# Substitutions in a nanobody designed against a DUF2007 protein

The target was a DUF2007 domain-containing protein from Marinilabiliaceae.

Target sequence: MKRIIYGHRVDIEIYKALLEEADITCLVKNEFEEAASAGFGSGLPGNADLFVDESDFDKAETIINAYKESNE

Starting nanobody, numbered sequentially along the chain: QVQLVESGGGLVQAGGSLRLSCAASGINLLILTTAWYRQDPGKQRALVARITPAGRITYDDSVKGRFTISRDNAKNTVHLQMNSLKPEDTAVYYCNASNRRLGLDYWGQGTQVTVSS

In silico complex, binder last:
């Protein structure tokens, strides 16, 4: 899996919902929990990373960008 | 603001064809499930055809093999190709675009399809 976007958890959950409607498997990783487990101190508690399969990366990026354009 | 505008309806003889179009503005149909519904007088709207963002398509049994739904992402438009039309296909047809998880639900004004025998 490849990281596609990093941001606030609320936004990441929106992107996850959009990708799931398109049958794109994705994974949310909490930056705070990830940084703490690696021993480099704490990350930002409100932020997360979104990961997708490499084969879906271009399609997922198109969907996320389409959403952002519709909301700007 | 979001708008859905249907076109392509009209009067056609049985056995004929029509192509309905639904043009969207204010939102990208790529992120929405789009569908065509029909409404008969005094009844609730009934699903005719639906296409999801993943491209999964569902048809009502009465139109399978005769109607084809498609989405043109470049033109932000969804179409319903209606072949082998029957008088019972007469109804107002509505374009719907929705996303249940985001609470979005948009409707067009409808277009009349009338099939004469």
């Amino acid at each position: 899996m490849k990281r596609i976007i990093y941001g606030h958890r609320v936004d990441i959950e929106i992107y996850k919902a959009l990708l799931e409607e398109a049958d794109i498997t994705c994974l949310v990783k909490n930056e705070f929990e990830e940084a703490a487990s690696a021993g480099f101190g704490s990350g930002l508690p409100g932020n997360a990373d979104l990961f997708v399969d490499e084969s879906d990366f271009d399609k997922a990026e198109t969907i996320i960008n389409a959403y952002k354009e519709s909301n700007e | 603001q979001v708008q859905l505008v249907e076109s392509g309806g009209g009067l056609v003889q049985a056995g004929g064809s029509l192509r309905l179009s639904c043009a969207a503005s204010g939102i990208n149909l790529l992120i929405l499930t789009t569908a065509w519904y029909r409404q008969d007088p005094g009844k609730q709207r009934a699903l005719v055809a639906r296409i999801t963002p993943a491209g999964r398509i569902t048809y009502d049994d009465s139109v399978k093999g005769r109607f084809t739904i498609s989405r043109d992402n470049a033109k932000n438009t969804v179409h319903l190709q209606m072949n082998s039309l029957k008088p019972e296909d007469t109804a107002v047809y509505y374009c719907n675009a929705s996303n249940r998880r985001l609470g979005l639900d948009y409707w067009g004004q409808g277009t009349q399809v009338t099939v004469s025998s």

All structures and binding outcomes here came from computation, and none was measured.

## 1. R56K and N99L

The binder's Arg56, in CDR2, formed a salt bridge with target Asp23, while Asn99, in CDR3, only grazed target Leu18 and Glu21. With R56K and N99L in place, predicted binding was much stronger than for the starting design, and this candidate became the baseline.

Lys56 made only faint contact with Asp23, whereas Leu99 settled against Glu21. Leucine may have suited the nonpolar stem of that glutamate, but the substitutions came together, so neither could be credited alone.

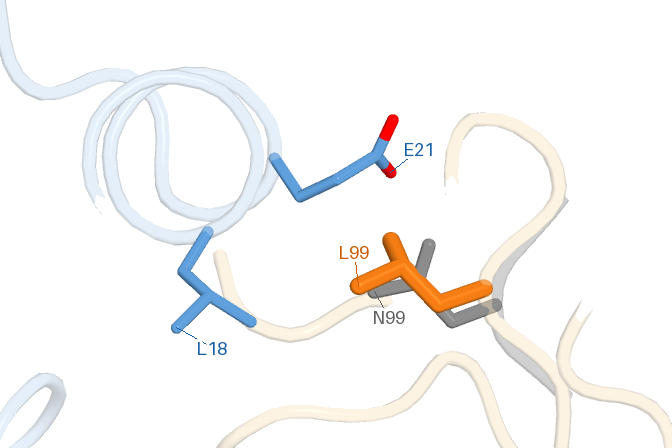
N99L beside target Leu18 and Glu21, with the old side chain in gray, the new one in orange and target residues in blue. Only one of the repeated predictions is pictured each time, with dashes for its possible hydrogen bonds; the discussion ignores those that don't recur across predictions.

## 2. I31V

Ile31, in the binder's CDR1, rested against target Leu18, Ile63 and Tyr67. The I31V variant was predicted to engage the target less strongly than the baseline did, and it was dropped.

Val31 kept Leu18 and Ile63 but no longer reached Tyr67, and the binder's Leu102 lost its contact with Leu18. One carbon shorter, valine probably underfilled this hydrophobic patch.

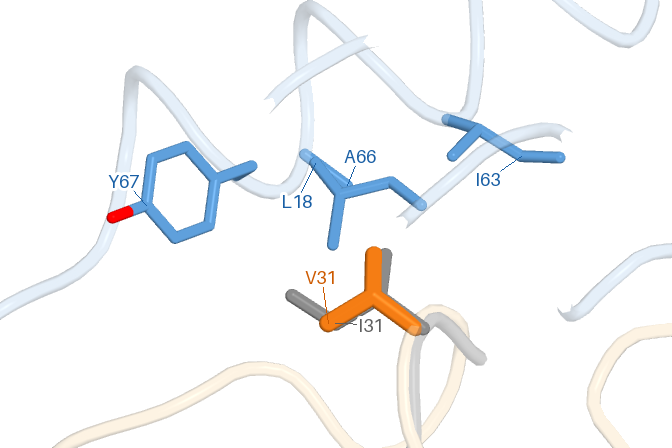
I31V with target Leu18, Ile63, Ala66 and Tyr67.

## 3. G26R

Gly26, in the binder's CDR1, hardly met target Ser70. After G26R, the modelled binder held the target about as before, so the baseline stayed.

Arg26 also just brushed Ser70. A long, charged side chain apparently found no useful partner at this edge of the interface.

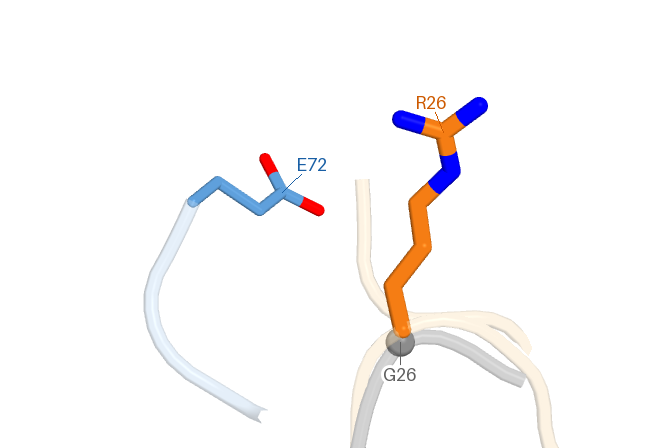
G26R with target Glu72.

## 4. L99G

The binder's Leu99 lay against target Glu21. Under L99G, predicted affinity fell sharply, and leucine was retained.

The model could not place this candidate on the target with confidence, leaving no new contacts to read. Glycine removes the side chain and loosens the backbone, and either effect could have undermined CDR3.

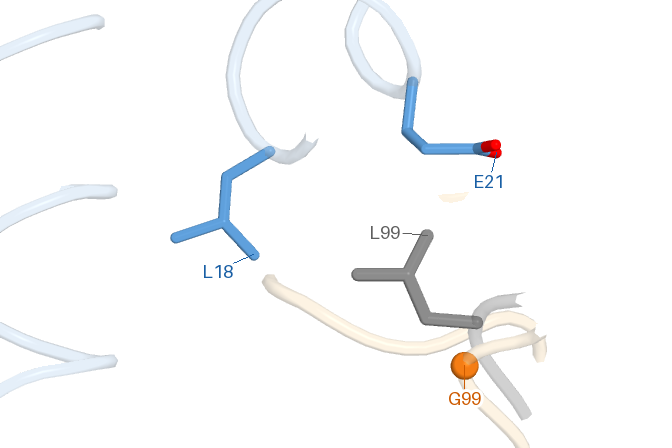
L99G with target Leu18 and Glu21.

## 5. L102E

Leu102, in the binder's CDR3, covered Ile14, Ala17 and Leu18 on a target helix. The computed verdict on L102E was that it strongly destabilized binding, and it was discarded.

No reliable bound arrangement emerged. Burying a carboxylate against three nonpolar residues would cost it its surrounding water with nothing in return, a likely reason for the loss.

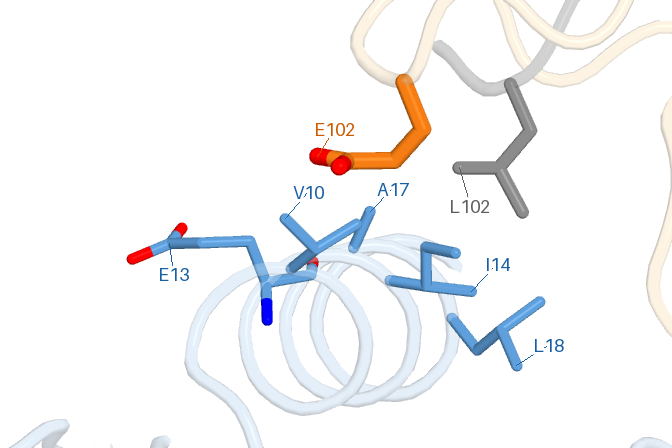
L102E with target Val10, Glu13, Ile14, Ala17 and Leu18.

## 6. P53R

Pro53, in the binder's CDR2, sat against target Glu21 and Ala22. The predicted change in binding for P53R was a large decrease, so proline stayed.

The complex became too uncertain to interpret. Although acidic target residues lay nearby, arginine may have been too bulky for this spot, or the loop may have needed proline's rigidity.

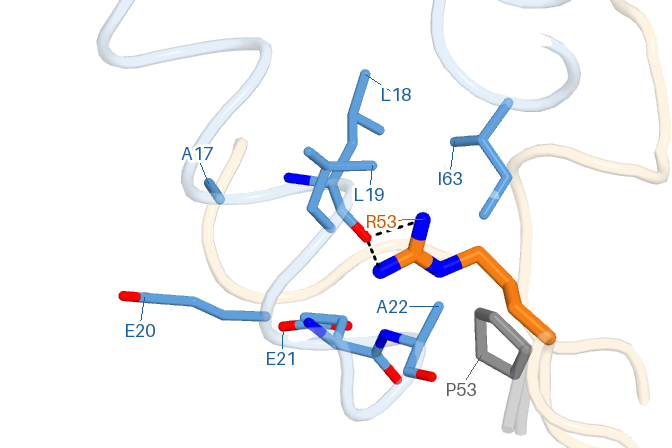
P53R with target Ala17, Leu18, Leu19, Glu20, Glu21, Ala22 and Ile63.

## 7. I31F

The binder's Ile31 touched target Leu18, Ile63 and Tyr67. With I31F in place, binding was predicted to be stronger than for the baseline, and the substitution was carried forward.

Phe31 kept Leu18 and Tyr67, gave up Ile63, and reached Ala66 and Ser70. Elsewhere, the binder's Leu30 traded target Ala66 for Thr62, and Leu99 gained Leu18. The aromatic ring probably filled the space between the target's helices better, consistent with the smaller valine having done worse.

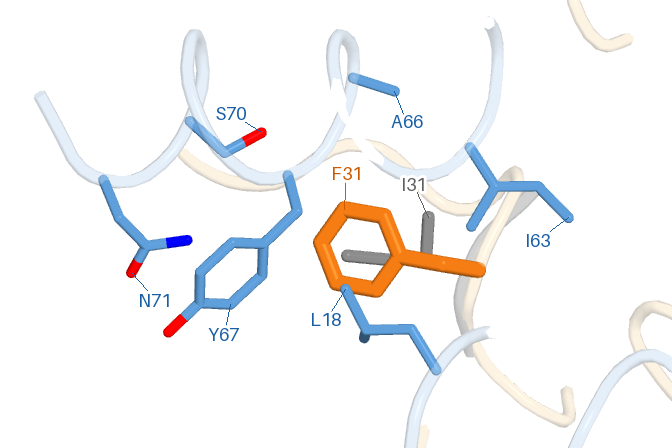
I31F with target Leu18, Ile63, Ala66, Tyr67, Ser70 and Asn71.

## 8. N28Q

Asn28, in the binder's CDR1, contacted target Ala66 and made a backbone hydrogen bond to Ser70. In the model, the N28Q variant engaged the target about as strongly as the baseline did, and it was not adopted.

Gln28 preserved both interactions and added a hydrogen bond to target Glu69, while the binder's Leu30 shifted from Thr62 to Ala66. An exposed hydrogen bond competes with water, which may be why it brought no clear benefit.

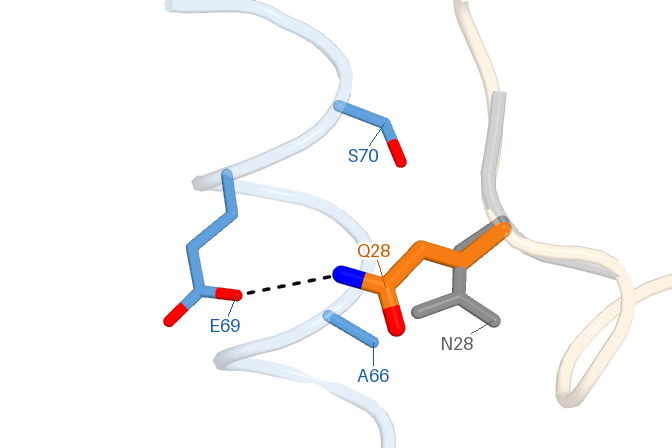
N28Q with target Ala66, Glu69 and Ser70.

## 9. R101H

Arg101, in the binder's CDR3, lay along target Ala17 and Glu20 and formed a salt bridge with the latter. Once R101H was introduced, the binder was expected to bind far more loosely, and the baseline stood.

The prediction offered no trustworthy complex. Histidine is shorter and mostly uncharged at neutral pH, so it probably could not sustain the salt bridge.

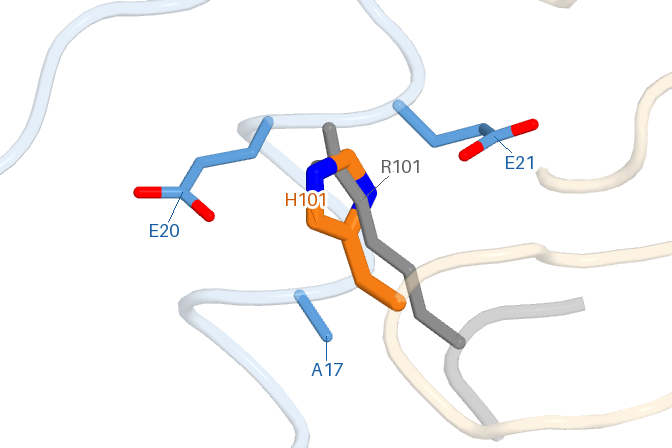
R101H with target Ala17, Glu20 and Glu21.

## 10. P53Q

This candidate replaced the binder's Pro53, which leaned on target Glu21 and Ala22. Under P53Q, computed affinity dropped steeply, and the substitution was rejected.

Again the binder could not be positioned with confidence. Since neutral glutamine fared as poorly as arginine, charge alone was an unlikely cause. Proline's compact shape or its hold on the backbone seemed more relevant.

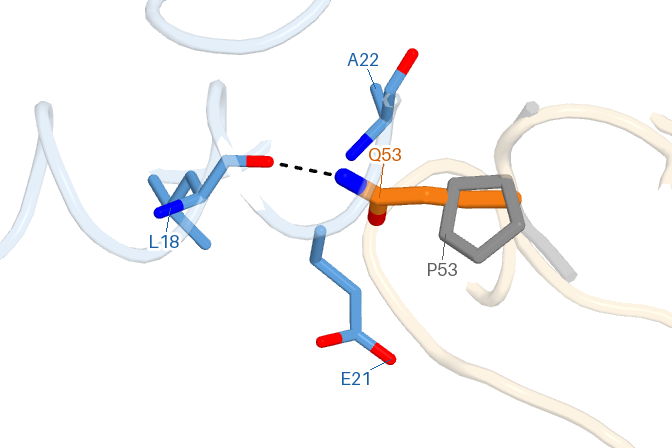
P53Q with target Leu18, Glu21 and Ala22.

## 11. F31I and R101K

The binder's Phe31 contacted target Leu18, Ala66, Tyr67 and Ser70, while Arg101 touched Ala17 and paired with Glu20. Together, F31I and R101K were predicted to be roughly neutral for binding, so the baseline kept both original residues.

Ile31 returned to Leu18, Ile63 and Tyr67, and Lys101 kept Ala17 and the Glu20 salt bridge. The binder's Ile27 picked up target Ser70, and Leu30 moved from Thr62 to Ala66. Because phenylalanine had outperformed isoleucine earlier, lysine may have been offsetting a loss.

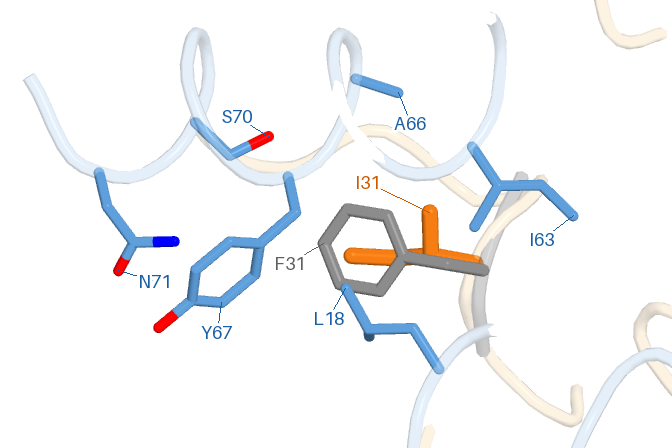
F31I with target Leu18, Ile63, Ala66, Tyr67, Ser70 and Asn71.

## 12. R101K

Here only the binder's Arg101 changed, the residue that lay on target Ala17 and Glu20 and paired with Glu20's charge. Predicted binding increased with R101K, which joined the baseline.

Lys101 retained Ala17 and the salt bridge, though it no longer packed against Glu20. The contacts did not explain the gain. Taken with the histidine result, it suggested that this position needed a long, positively charged side chain, with lysine perhaps fitting more easily.

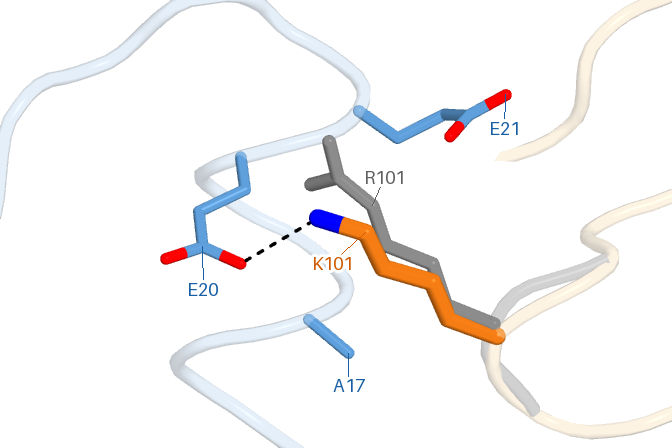
R101K with target Ala17, Glu20 and Glu21.

## 13. N28Q

In the updated baseline, the binder's Asn28 still touched target Ala66 and bonded to Ser70 through the backbone. With N28Q in place, modelled binding was about the same, and asparagine remained.

Gln28 kept those contacts and again hydrogen-bonded to target Glu69, while the binder's Leu30 lost Thr62. Any gain from the extra bond was apparently small or cancelled out.

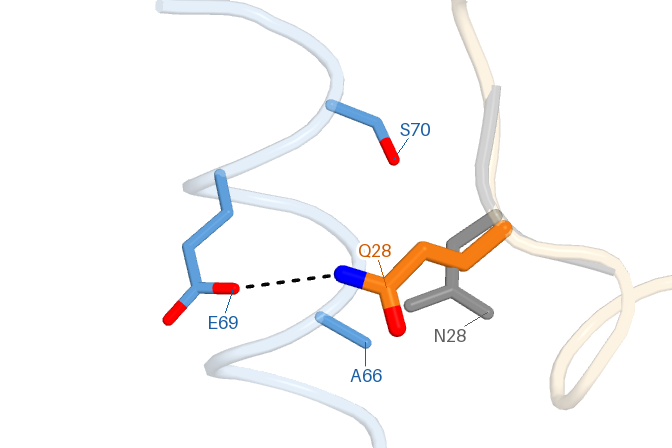
N28Q with target Ala66, Glu69 and Ser70.

## 14. T34Q

Thr34, in the binder's CDR1, had no consistent contact with the target. The T34Q variant was predicted to bind about as strongly as the baseline, and it was left out.

Gln34 made no lasting contact either. Exchanging one polar residue for another away from the target probably left the interface undisturbed.

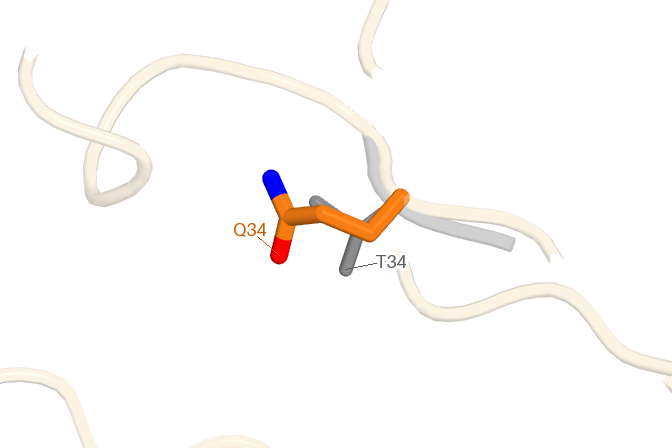
T34Q, with no target residue close enough to be drawn.

## 15. G55D

Gly55, in the binder's CDR2, made no sustained contact with the target. Once G55D was introduced, the binder was expected to bind more tightly, and this candidate became the baseline.

Asp55 had no steady target contact of its own, but the binder's nearby Pro53 gained a backbone hydrogen bond to target Lys59. The effect therefore looked indirect, perhaps through aspartate favoring a loop shape that allowed this bond.

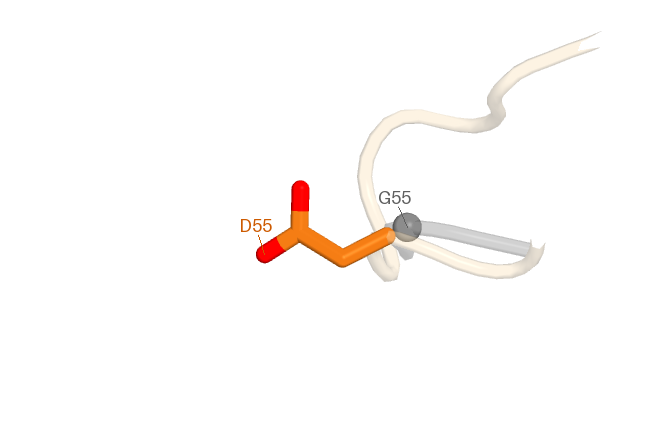
G55D, with no target residue near enough to appear.

## 16. F31Q

The binder's Phe31 was nestled among target Leu18, Ala66, Tyr67 and Ser70. Under F31Q, predicted affinity went down heavily, so phenylalanine was kept.

No dependable binding geometry was found. A polar amide probably could not replace the ring on this largely nonpolar surface. The modelled preference here ran from phenylalanine through isoleucine to valine, with glutamine strongly disfavored.

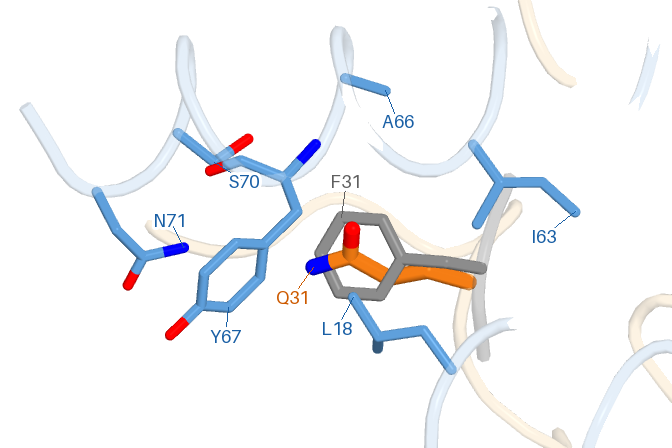
F31Q with target Leu18, Ile63, Ala66, Tyr67, Ser70 and Asn71.

## 17. N28Q

The binder's Asn28, with its contact to target Ala66 and backbone bond to Ser70, was replaced again, now with Asp55 present. N28Q was computed to be essentially neutral for binding, and the baseline was unchanged.

Gln28 kept both interactions and added the bond to target Glu69, while the binder's Leu30 gained Ile63 and Ala66. As before, extra contacts did not improve the prediction, suggesting that either amide served here.

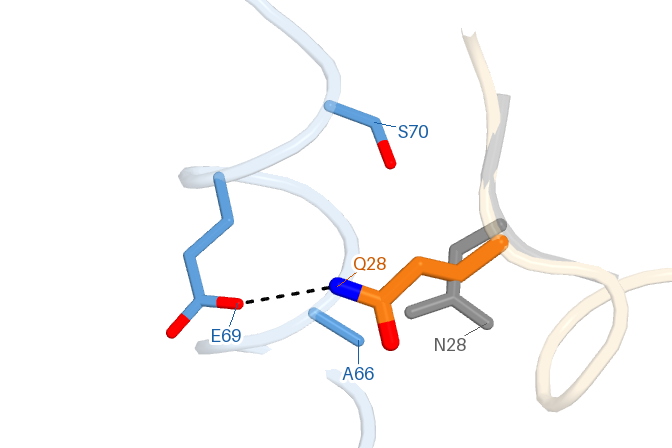
N28Q with target Ala66, Glu69 and Ser70.

## The best design and what the target favored

The best design was candidate 15, carrying I31F, G55D, R56K, N99L and R101K. Its modelled interface was confident, and its predicted binding was far stronger than that of the starting nanobody.

Final sequence: QVQLVESGGGLVQAGGSLRLSCAASGINLLFLTTAWYRQDPGKQRALVARITPADKITYDDSVKGRFTISRDNAKNTVHLQMNSLKPEDTAVYYCNASLRKLGLDYWGQGTQVTVSS

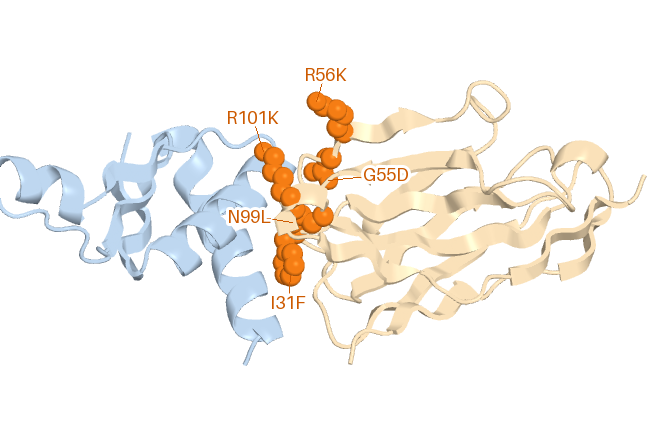
The final complex, with the target in pale blue, the binder in pale orange and side chains that differ from the start as orange spheres.

The predictions favored hydrophobic coverage of the target's helices around Leu18. On the binder, that meant a large aromatic residue at 31 reaching target Ala66, Tyr67 and Ser70, leucine at 102 over Ile14, Ala17 and Leu18, and leucine at 99 against Leu18 and Glu21.

Around that core, they favored a long positive side chain at binder position 101, preferably lysine, to pair with target Glu20. CDR2 did best with proline at 53 against target Glu21 and Ala22, and aspartate at 55. The final model also paired the binder's Lys56 with Asp23 and hydrogen-bonded Thr33 to Glu21, though neither interaction was tested in isolation.

The substitutions tried at binder positions 26, 28 and 34 made little predicted difference. The ones the predictions argued against were a smaller or polar residue at 31, glycine at 99, a negative charge at 102, histidine at 101, and long polar side chains in place of Pro53.